Side-chain substitutions in a minibinder for 4a-hydroxytetrahydrobiopterin dehydratase

The target is 4a-hydroxytetrahydrobiopterin dehydratase from Planctomycetota: MNAPHAKDLRTKQCVPCEGGVPRYTMPQVVEQLKEFPDWQVVENGSRIYRHWVFHDFCSAFSFIGTVAELAEQEQHHPDFHLTRYRHVRIELYTHAVDGLSENDFILAAKIDAAVLNE

The starting binder has 78 residues: DDEDDEVDEDYEWVAIAILKNPNFVFDMVITSPRKKEGRRRFKMMSDINIDFYNRLKGRGYKGLELALSFEKVKKEVN

Backbone model:
Amino acid sequence: MNAPHAKDLRTKQCVPCEGGVPRYTMPQVVEQLKEFPDWQVVENGSRIYRHWVFHDFCSAFSFIGTVAELAEQEQHHPDFHLTRYRHVRIELYTHAVDGLSENDFILAAKIDAAVLNE
Amino acid sequence: DDEDDEVDEDYEWVAIAILKNPNFVFDMVITSPRKKEGRRRFKMMSDINIDFYNRLKGRGYKGLELALSFEKVKKEVN
Repeated sequence: MNAPHAKDLRTKQCVPCEGGVPRYTMPQVVEQLKEFPDWQVVENGSRIYRHWVFHDFCSAFSFIGTVAELAEQEQHHPDFHLTRYRHVRIELYTHAVDGLSENDFILAAKIDAAVLNE
Repeated sequence: DDEDDEVDEDYEWVAIAILKNPNFVFDMVITSPRKKEGRRRFKMMSDINIDFYNRLKGRGYKGLELALSFEKVKKEVN
């Protein structure tokens, strides 16, 4: 019950992974995902993803631009896929630990906030 | 020609933009039934990926690769 809330995560900044960051265990991922009900764990607990369907291409494309800018600001880059002109899938993981770190959930929180932004 | 915007139900236009290095991939694969719309989407995809490629290169990222393609492809049939 000690996983940080999404609102707190989105105020944090991603840290460089060169100095080592903790890799989340599957139980930690499961507990953290309670704050991210629209995200799902895949790849045996090493990645999380979320899928969106936007109204049109321009909406999907604008959102991808926003996510790319967030990734640039945080220097933590997701895999993202734009298909069927309006379907967006974003996968988060931390290459340095071959799995998930707090950086992935920080970025997920910021991405979720960007979706809700008018 | 305007006739390039006709729909061929056996084919689609596939725009691909891939920007990657060893640590991440930005992958855009868009299909469009019409060439003109597909070309417009491809230009937008290309522009944003070229912009981010240049920004990442300016920050000193290593191993960057950018691949862009726009092709007419036969639809897969099962």

The site comprises a target helix bearing Phe57, Phe61, Ile64, Gly65, Ala68, Glu69 and Glu72, a strand from Asp79 to Thr83, and nearby loops. The binder's second strand pairs with the target strand, while its first helix lies against the target helix. All structures and outcomes here are computed predictions, unverified by measurement.

The first design carries P22H/M44I. The binder's loop residue Pro22 only grazes target His95, while its helical Met44 rests against target Phe57 and Phe61. With this pair, predicted binding suffers. No reliable pose emerges. A branched isoleucine may fit the two rings less well than flexible methionine, but either substitution could be responsible.

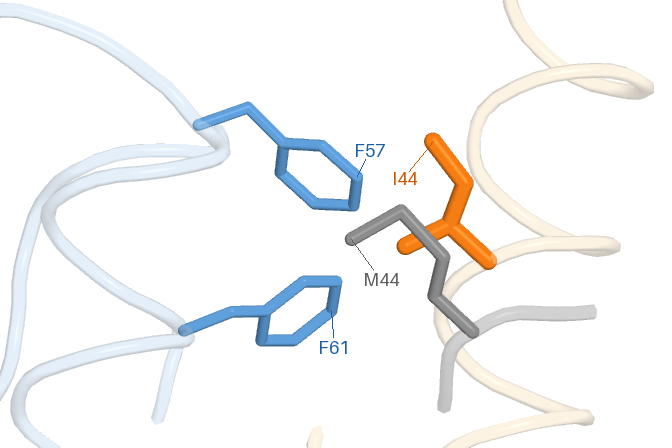
The binder's M44I substitution is shown beside target Phe57 and Phe61, with the old side chain in gray, the new one in orange and the target's residues in blue. Each close-up shows one of several predicted models, with close polar atoms joined by dashes; the text goes by what most predictions agree on, which may be fewer bonds.

R40V/R41Q alters the starting binder's helix, where Arg40 has no lasting target contact and Arg41 lies against target Phe57 and Tyr85. When evaluated, the pair is predicted to hurt binding. The binder's placement is uncertain, though losing arginine's long reach across the aromatic rings is a plausible cost.

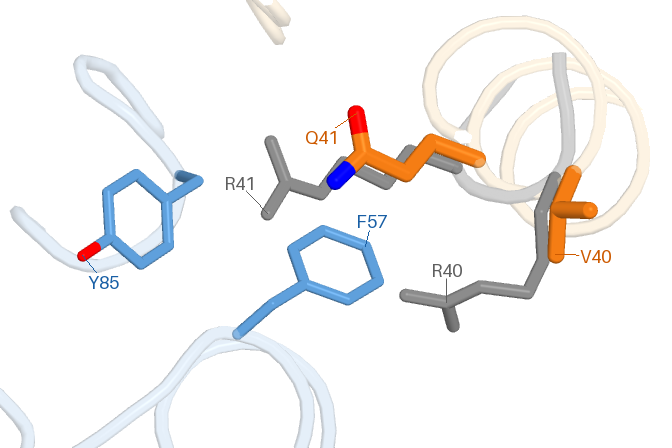
R40V/R41Q is laid onto the earlier design's pose, with target Phe57 and Tyr85 drawn.

F52M/R59K changes two more helix residues: Phe52, which touches target Ala68, and Arg59, which forms a salt bridge with target Glu72 and touches Gln75. Introduced into the starting binder, the pair is a predicted setback. There is no dependable pose to interpret. Lysine keeps the charge, so the loss may reflect the missing ring or an altered salt-bridge geometry.

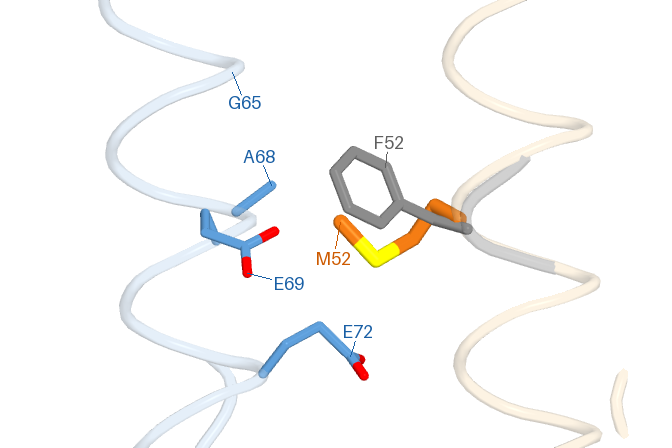
F52M is superimposed on the earlier design's pose beside target Gly65, Ala68, Glu69 and Glu72.

In V25A/R40P, the binder gives up Arg40 and strand residue Val25, whose backbone hydrogen-bonds to target Asp79 and Phe80. Modelled binding suffers greatly against the starting design, and the complex is poorly defined. Proline can disrupt a helix and alanine favors strands less than valine does, so both may undermine the binder's structure.

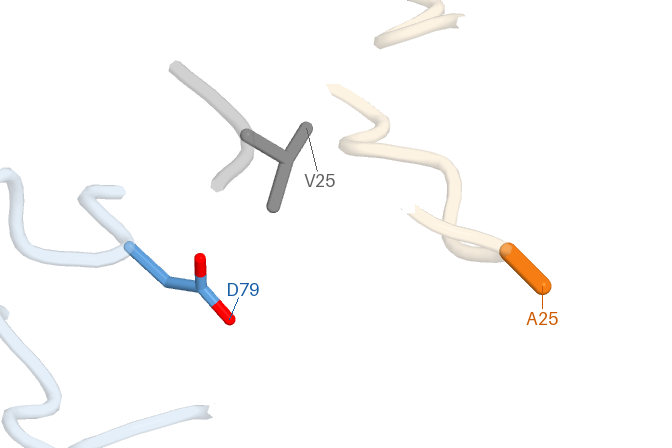
V25A is placed on the earlier design's pose next to target Asp79.

The next design is N23E/I48F. The binder's loop residue Asn23 has a backbone hydrogen bond with target Tyr93, and its helical Ile48 touches target Phe61. The pair is predicted to help binding greatly and becomes the running best. Phe48 spans target Phe61, Ile64, Gly65 and Ala68, Glu23 meets target His95, and binder Phe52 gains target His77. The small glycine and alanine probably leave a hollow that a ring can fill, although Glu23 may share the credit.

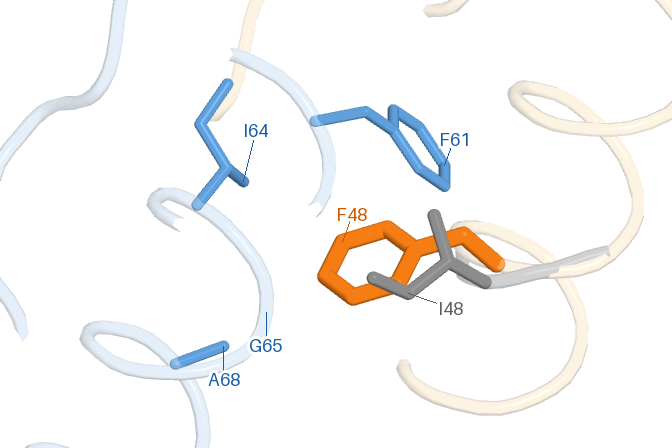
I48F is shown with target Phe61, Ile64, Gly65 and Ala68.

M45W is made on this N23E/I48F background, at a helix position where methionine only brushes target Phe57 and Phe61. It is a setback for computed binding. Trp45 reaches target Phe57, Phe61, Ile64 and Leu82, but binder Met28 loses target Phe61 and binder Ile30 loses target Thr83. The bulky indole seems to gain its contacts at its neighbors' expense.

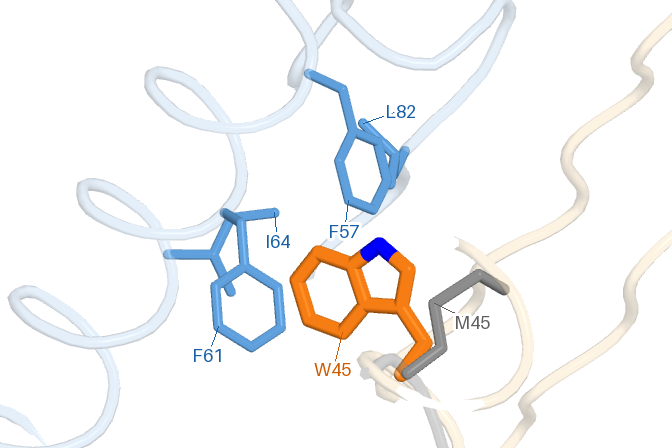
M45W appears beside target Phe57, Phe61, Ile64 and Leu82.

F48W enlarges the binder ring that covers target Phe61, Ile64, Gly65 and Ala68. Predicted binding is essentially unaffected, so Phe48 stays. Trp48 covers the same residues, suggesting that either ring suits this surface. Elsewhere, gains and losses may cancel: for example, binder Phe26 picks up target Ala68 and Pro78, while binder Arg59 and Tyr61 lose their packing against target Gln75.

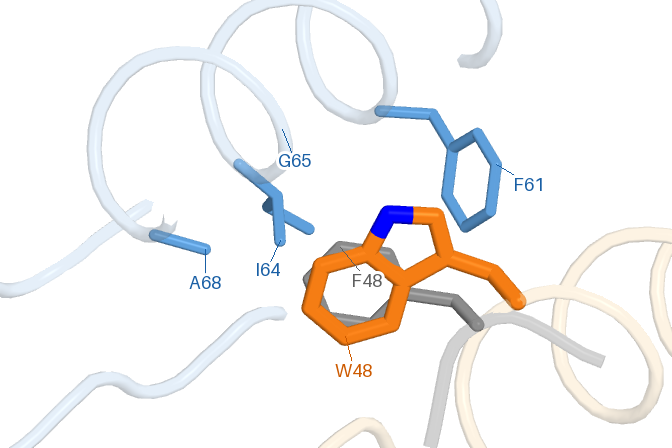
F48W is drawn with target Phe61, Ile64, Gly65 and Ala68.

F24Q/Y61N replaces two binder rings that lie against target His77, strand residue Phe24 and loop residue Tyr61. The tyrosine also hydrogen-bonds to target Gln75 and His77. On evaluation, the pair hurts predicted binding badly. No trustworthy pose results, but smaller amides probably cannot enclose the histidine as the rings do.

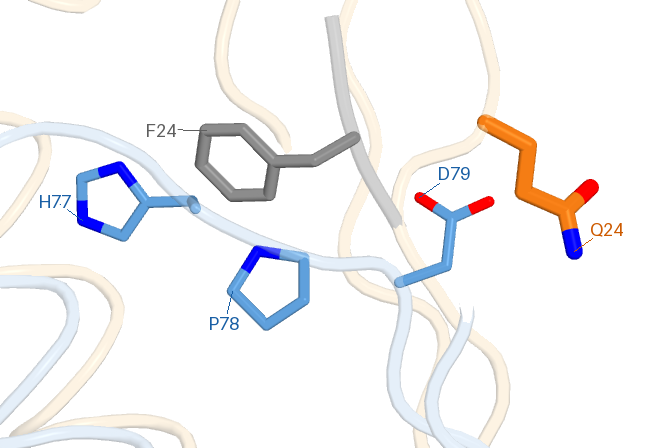
F24Q is laid onto the earlier design's pose near target His77, Pro78 and Asp79.

R41E reverses the charge of the binder arginine that lies against target Phe57 and Tyr85. Introduced alone, it is a large predicted setback. Glu41 keeps Phe57 but loses Tyr85. Aromatic faces generally favor a cation over a carboxylate, so both length and charge may matter, consistent with the earlier design containing R41Q.

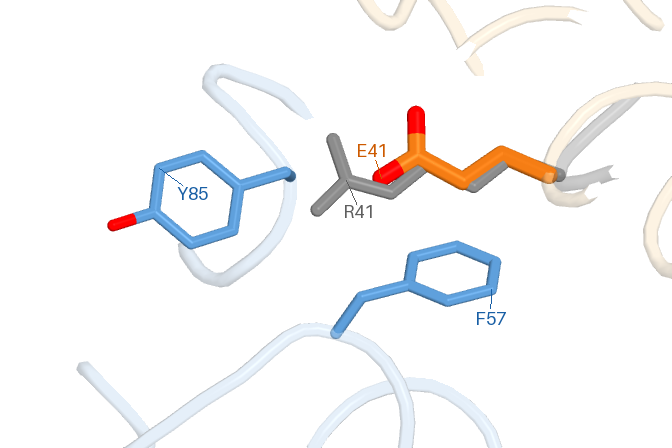
A close-up shows R41E with target Phe57 and Tyr85.

I30V removes one methyl group from a binder strand residue that touches target Leu82, Thr83 and Tyr85. Predicted binding improves, and I30V joins N23E/I48F in the running best. Val30 contacts target Phe57, Leu82 and Tyr85, and binder Met28 gains target Phe80. The smaller side chain may let the strand settle more closely while keeping the branching that strands favor.

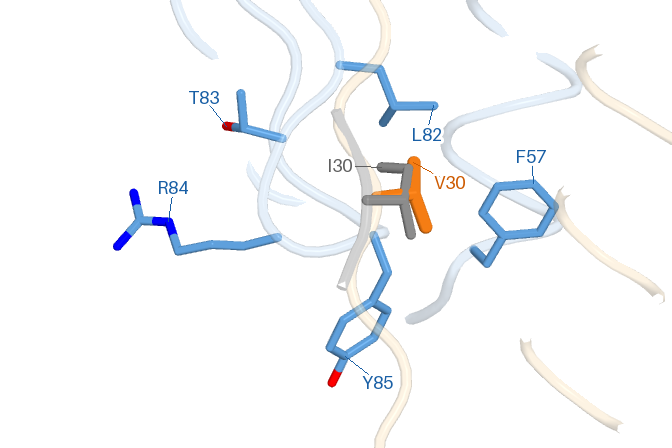
I30V is shown with target Phe57, Leu82, Thr83, Arg84 and Tyr85.

V29L alters the neighboring binder residue, which pairs with target Leu82 through its backbone. In the model, it neither helps nor hurts binding, and Val29 is kept. Leu29 makes the same backbone bond, which probably explains why the choice between these side chains matters little.

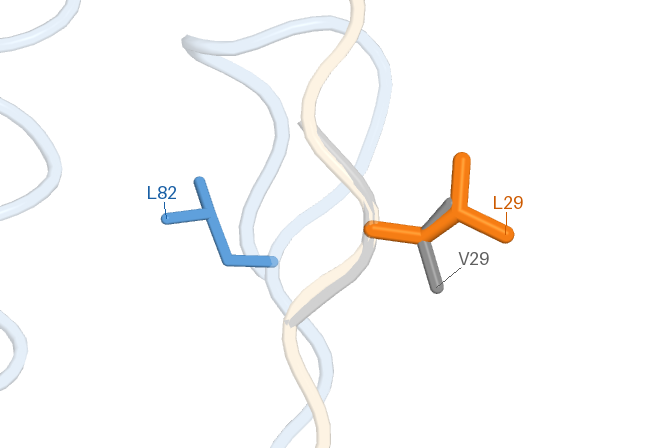
V29L appears beside target Leu82.

F24Y adds a hydroxyl to the binder ring beside target His77. It is a neutral change for predicted binding and is not carried forward. Tyr24 still lies against the histidine, suggesting that the ring is the useful part. Among other shifts, binder Arg55 gains a salt bridge to target Glu72, while binder Met28 loses target Ile64.

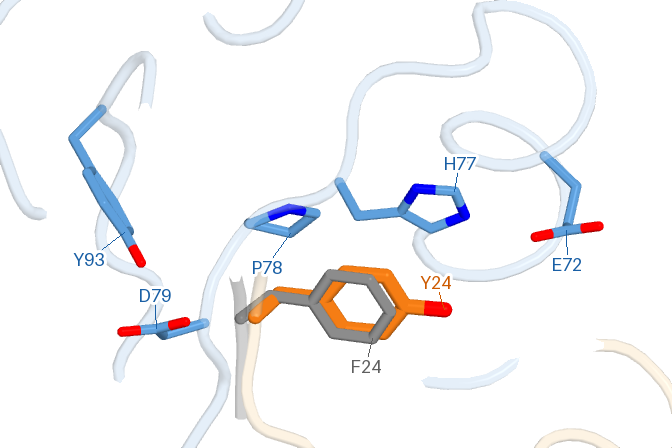
F24Y is drawn with target Glu72, His77, Pro78, Asp79 and Tyr93.

V25P/F48R changes binder Val25, which bonds through its backbone to target Asp79 and Phe80, and binder Phe48, now against target Phe61, Ile64 and Ala68. Computed binding suffers severely, with no well-defined complex. Proline lacks the amide hydrogen used in strand pairing, and arginine brings charge to a nonpolar patch, so either could account for the result.

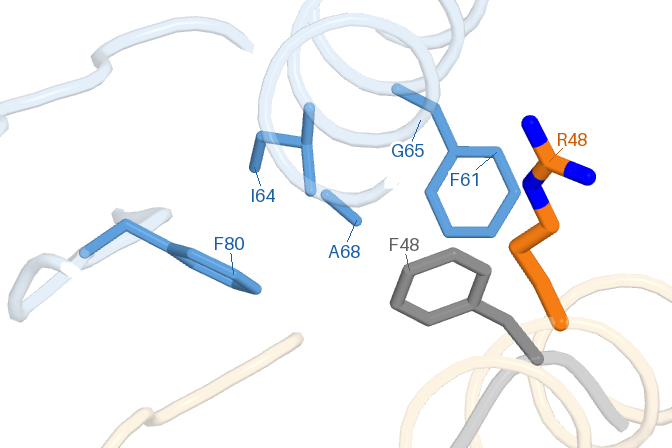
F48R is superimposed on the earlier design's pose with target Phe61, Ile64, Gly65, Ala68 and Phe80.

M28R replaces a binder strand methionine nestled among target Phe61, Ile64, Phe80 and Leu82. This substitution is predicted to hurt binding greatly. The binder can no longer be placed with confidence, probably because these hydrophobic residues offer no partner for a buried charge.

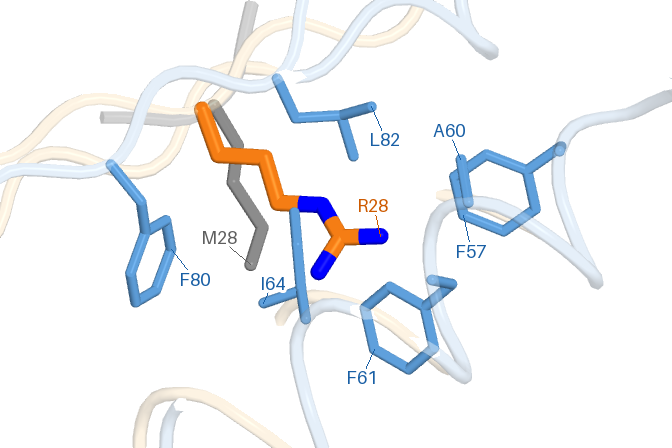
M28R is placed on the earlier design's pose among target Phe57, Ala60, Phe61, Ile64, Phe80 and Leu82.

F48I/L56D restores isoleucine in place of the binder ring on target Phe61, Ile64 and Ala68, and changes helical Leu56, which now touches target His77. The pair is a major setback for modelled binding. Ile48 reaches only Phe61, Asp56 has no stable contact, and binder Arg55 loses its salt bridge to target Glu69. The shrunken contact supports the case for a ring at position 48, though an aspartate near the target's glutamates may also be costly.

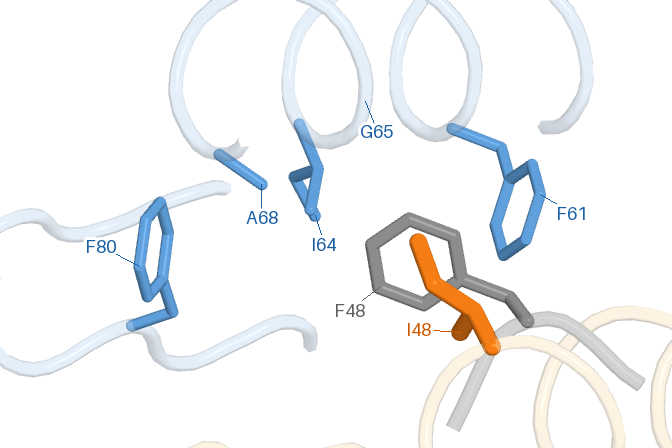
A close-up shows F48I with target Phe61, Ile64, Gly65, Ala68 and Phe80.

D27G removes the side chain from a binder strand residue that rests on target His81 and pairs with the backbone of Phe80 and Leu82. Predicted binding suffers. The backbone bonds survive, but the His81 contact disappears, and binder Met28 loses target Phe80. Glycine probably both uncovers the histidine and loosens the strand.

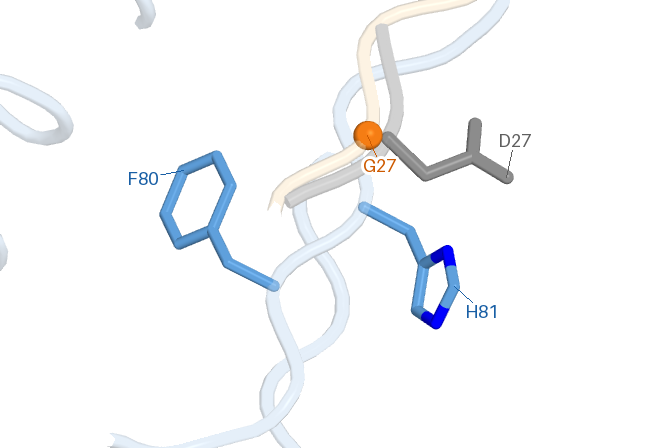
D27G appears beside target Phe80 and His81.

F26I/Y61Q replaces binder Phe26, set against target His77 and Phe80, and binder Tyr61, which touches and hydrogen-bonds to target Gln75 and His77. When evaluated, the pair greatly hurts computed binding. The pose is too uncertain to separate the effects. Both designs lacking Tyr61 fare badly, which suggests that it matters, but neither changes it alone.

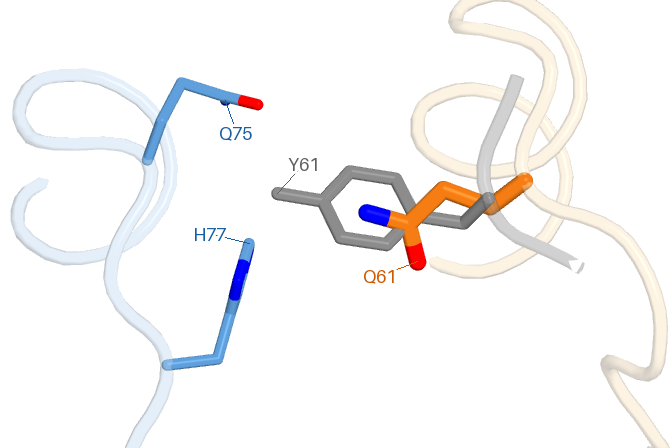
Y61Q is laid onto the earlier design's pose next to target Gln75 and His77.

F26M/D27F changes adjacent binder strand residues, Phe26 against target His77 and Phe80, and Asp27 against target His81. Introduced together, they are a predicted improvement and enter the running best. Met26 contacts target Ile64 and Phe80, while Phe27 keeps the backbone bonds and covers target His81 and Thr83. Binder Val29 adds a backbone bond to target Arg84, although Met28 and Phe48 give up some packing. A flexible chain on one face of the strand and a broad ring on the other may allow longer pairing, but neither substitution can be credited alone.

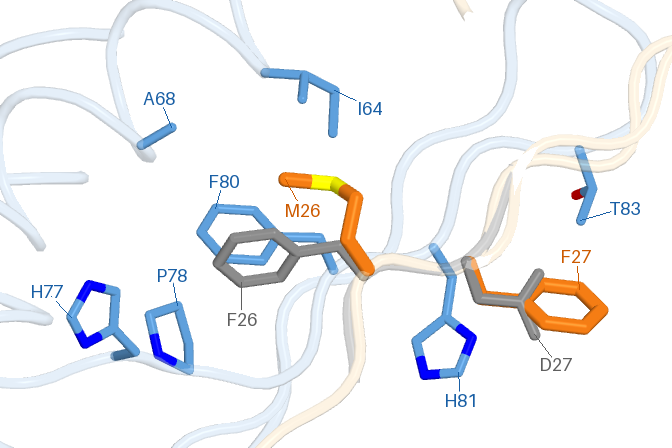
F26M/D27F is shown with target Ile64, Ala68, His77, Pro78, Phe80, His81 and Thr83.

The best design overall is N23E/F26M/D27F/I30V/I48F, with a confidently modelled interface and far better predicted binding than the start: DDEDDEVDEDYEWVAIAILKNPEFVMFMVVTSPRKKEGRRRFKMMSDFNIDFYNRLKGRGYKGLELALSFEKVKKEVN

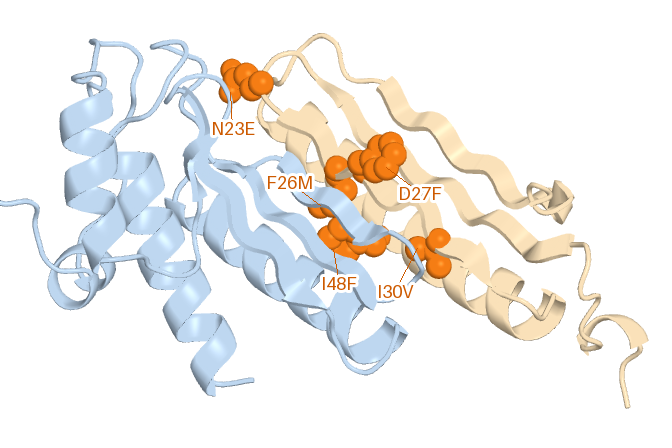
The whole final complex is shown with the target in pale blue, the binder in pale orange and the side chains that differ from the start as orange spheres.

The predictions favor a binder strand that pairs with target Asp79 to Arg84 through positions 25, 27 and 29. Along that strand they favor an aromatic ring at 24, methionine at 26 together with phenylalanine at 27, nonpolar methionine at 28 and compact valine at 30. On the binder helix they favor a ring at 48 over target Phe61, Ile64 and Gly65, and arginine at 41 against target Phe57 and Tyr85. The best design also carries Glu23 and retains Met44, Phe52, the salt bridges from Arg55 and Arg59 to the target's glutamates, and Tyr61 beside target His77. The predictions disfavor arginine at binder position 28, an acid at 41, tryptophan at 45 and glycine at 27. Less certainly, because the evidence comes from paired substitutions, they disfavor proline within the strand or helix, charge at 48 or 56, and loss of the rings at 24 and 61.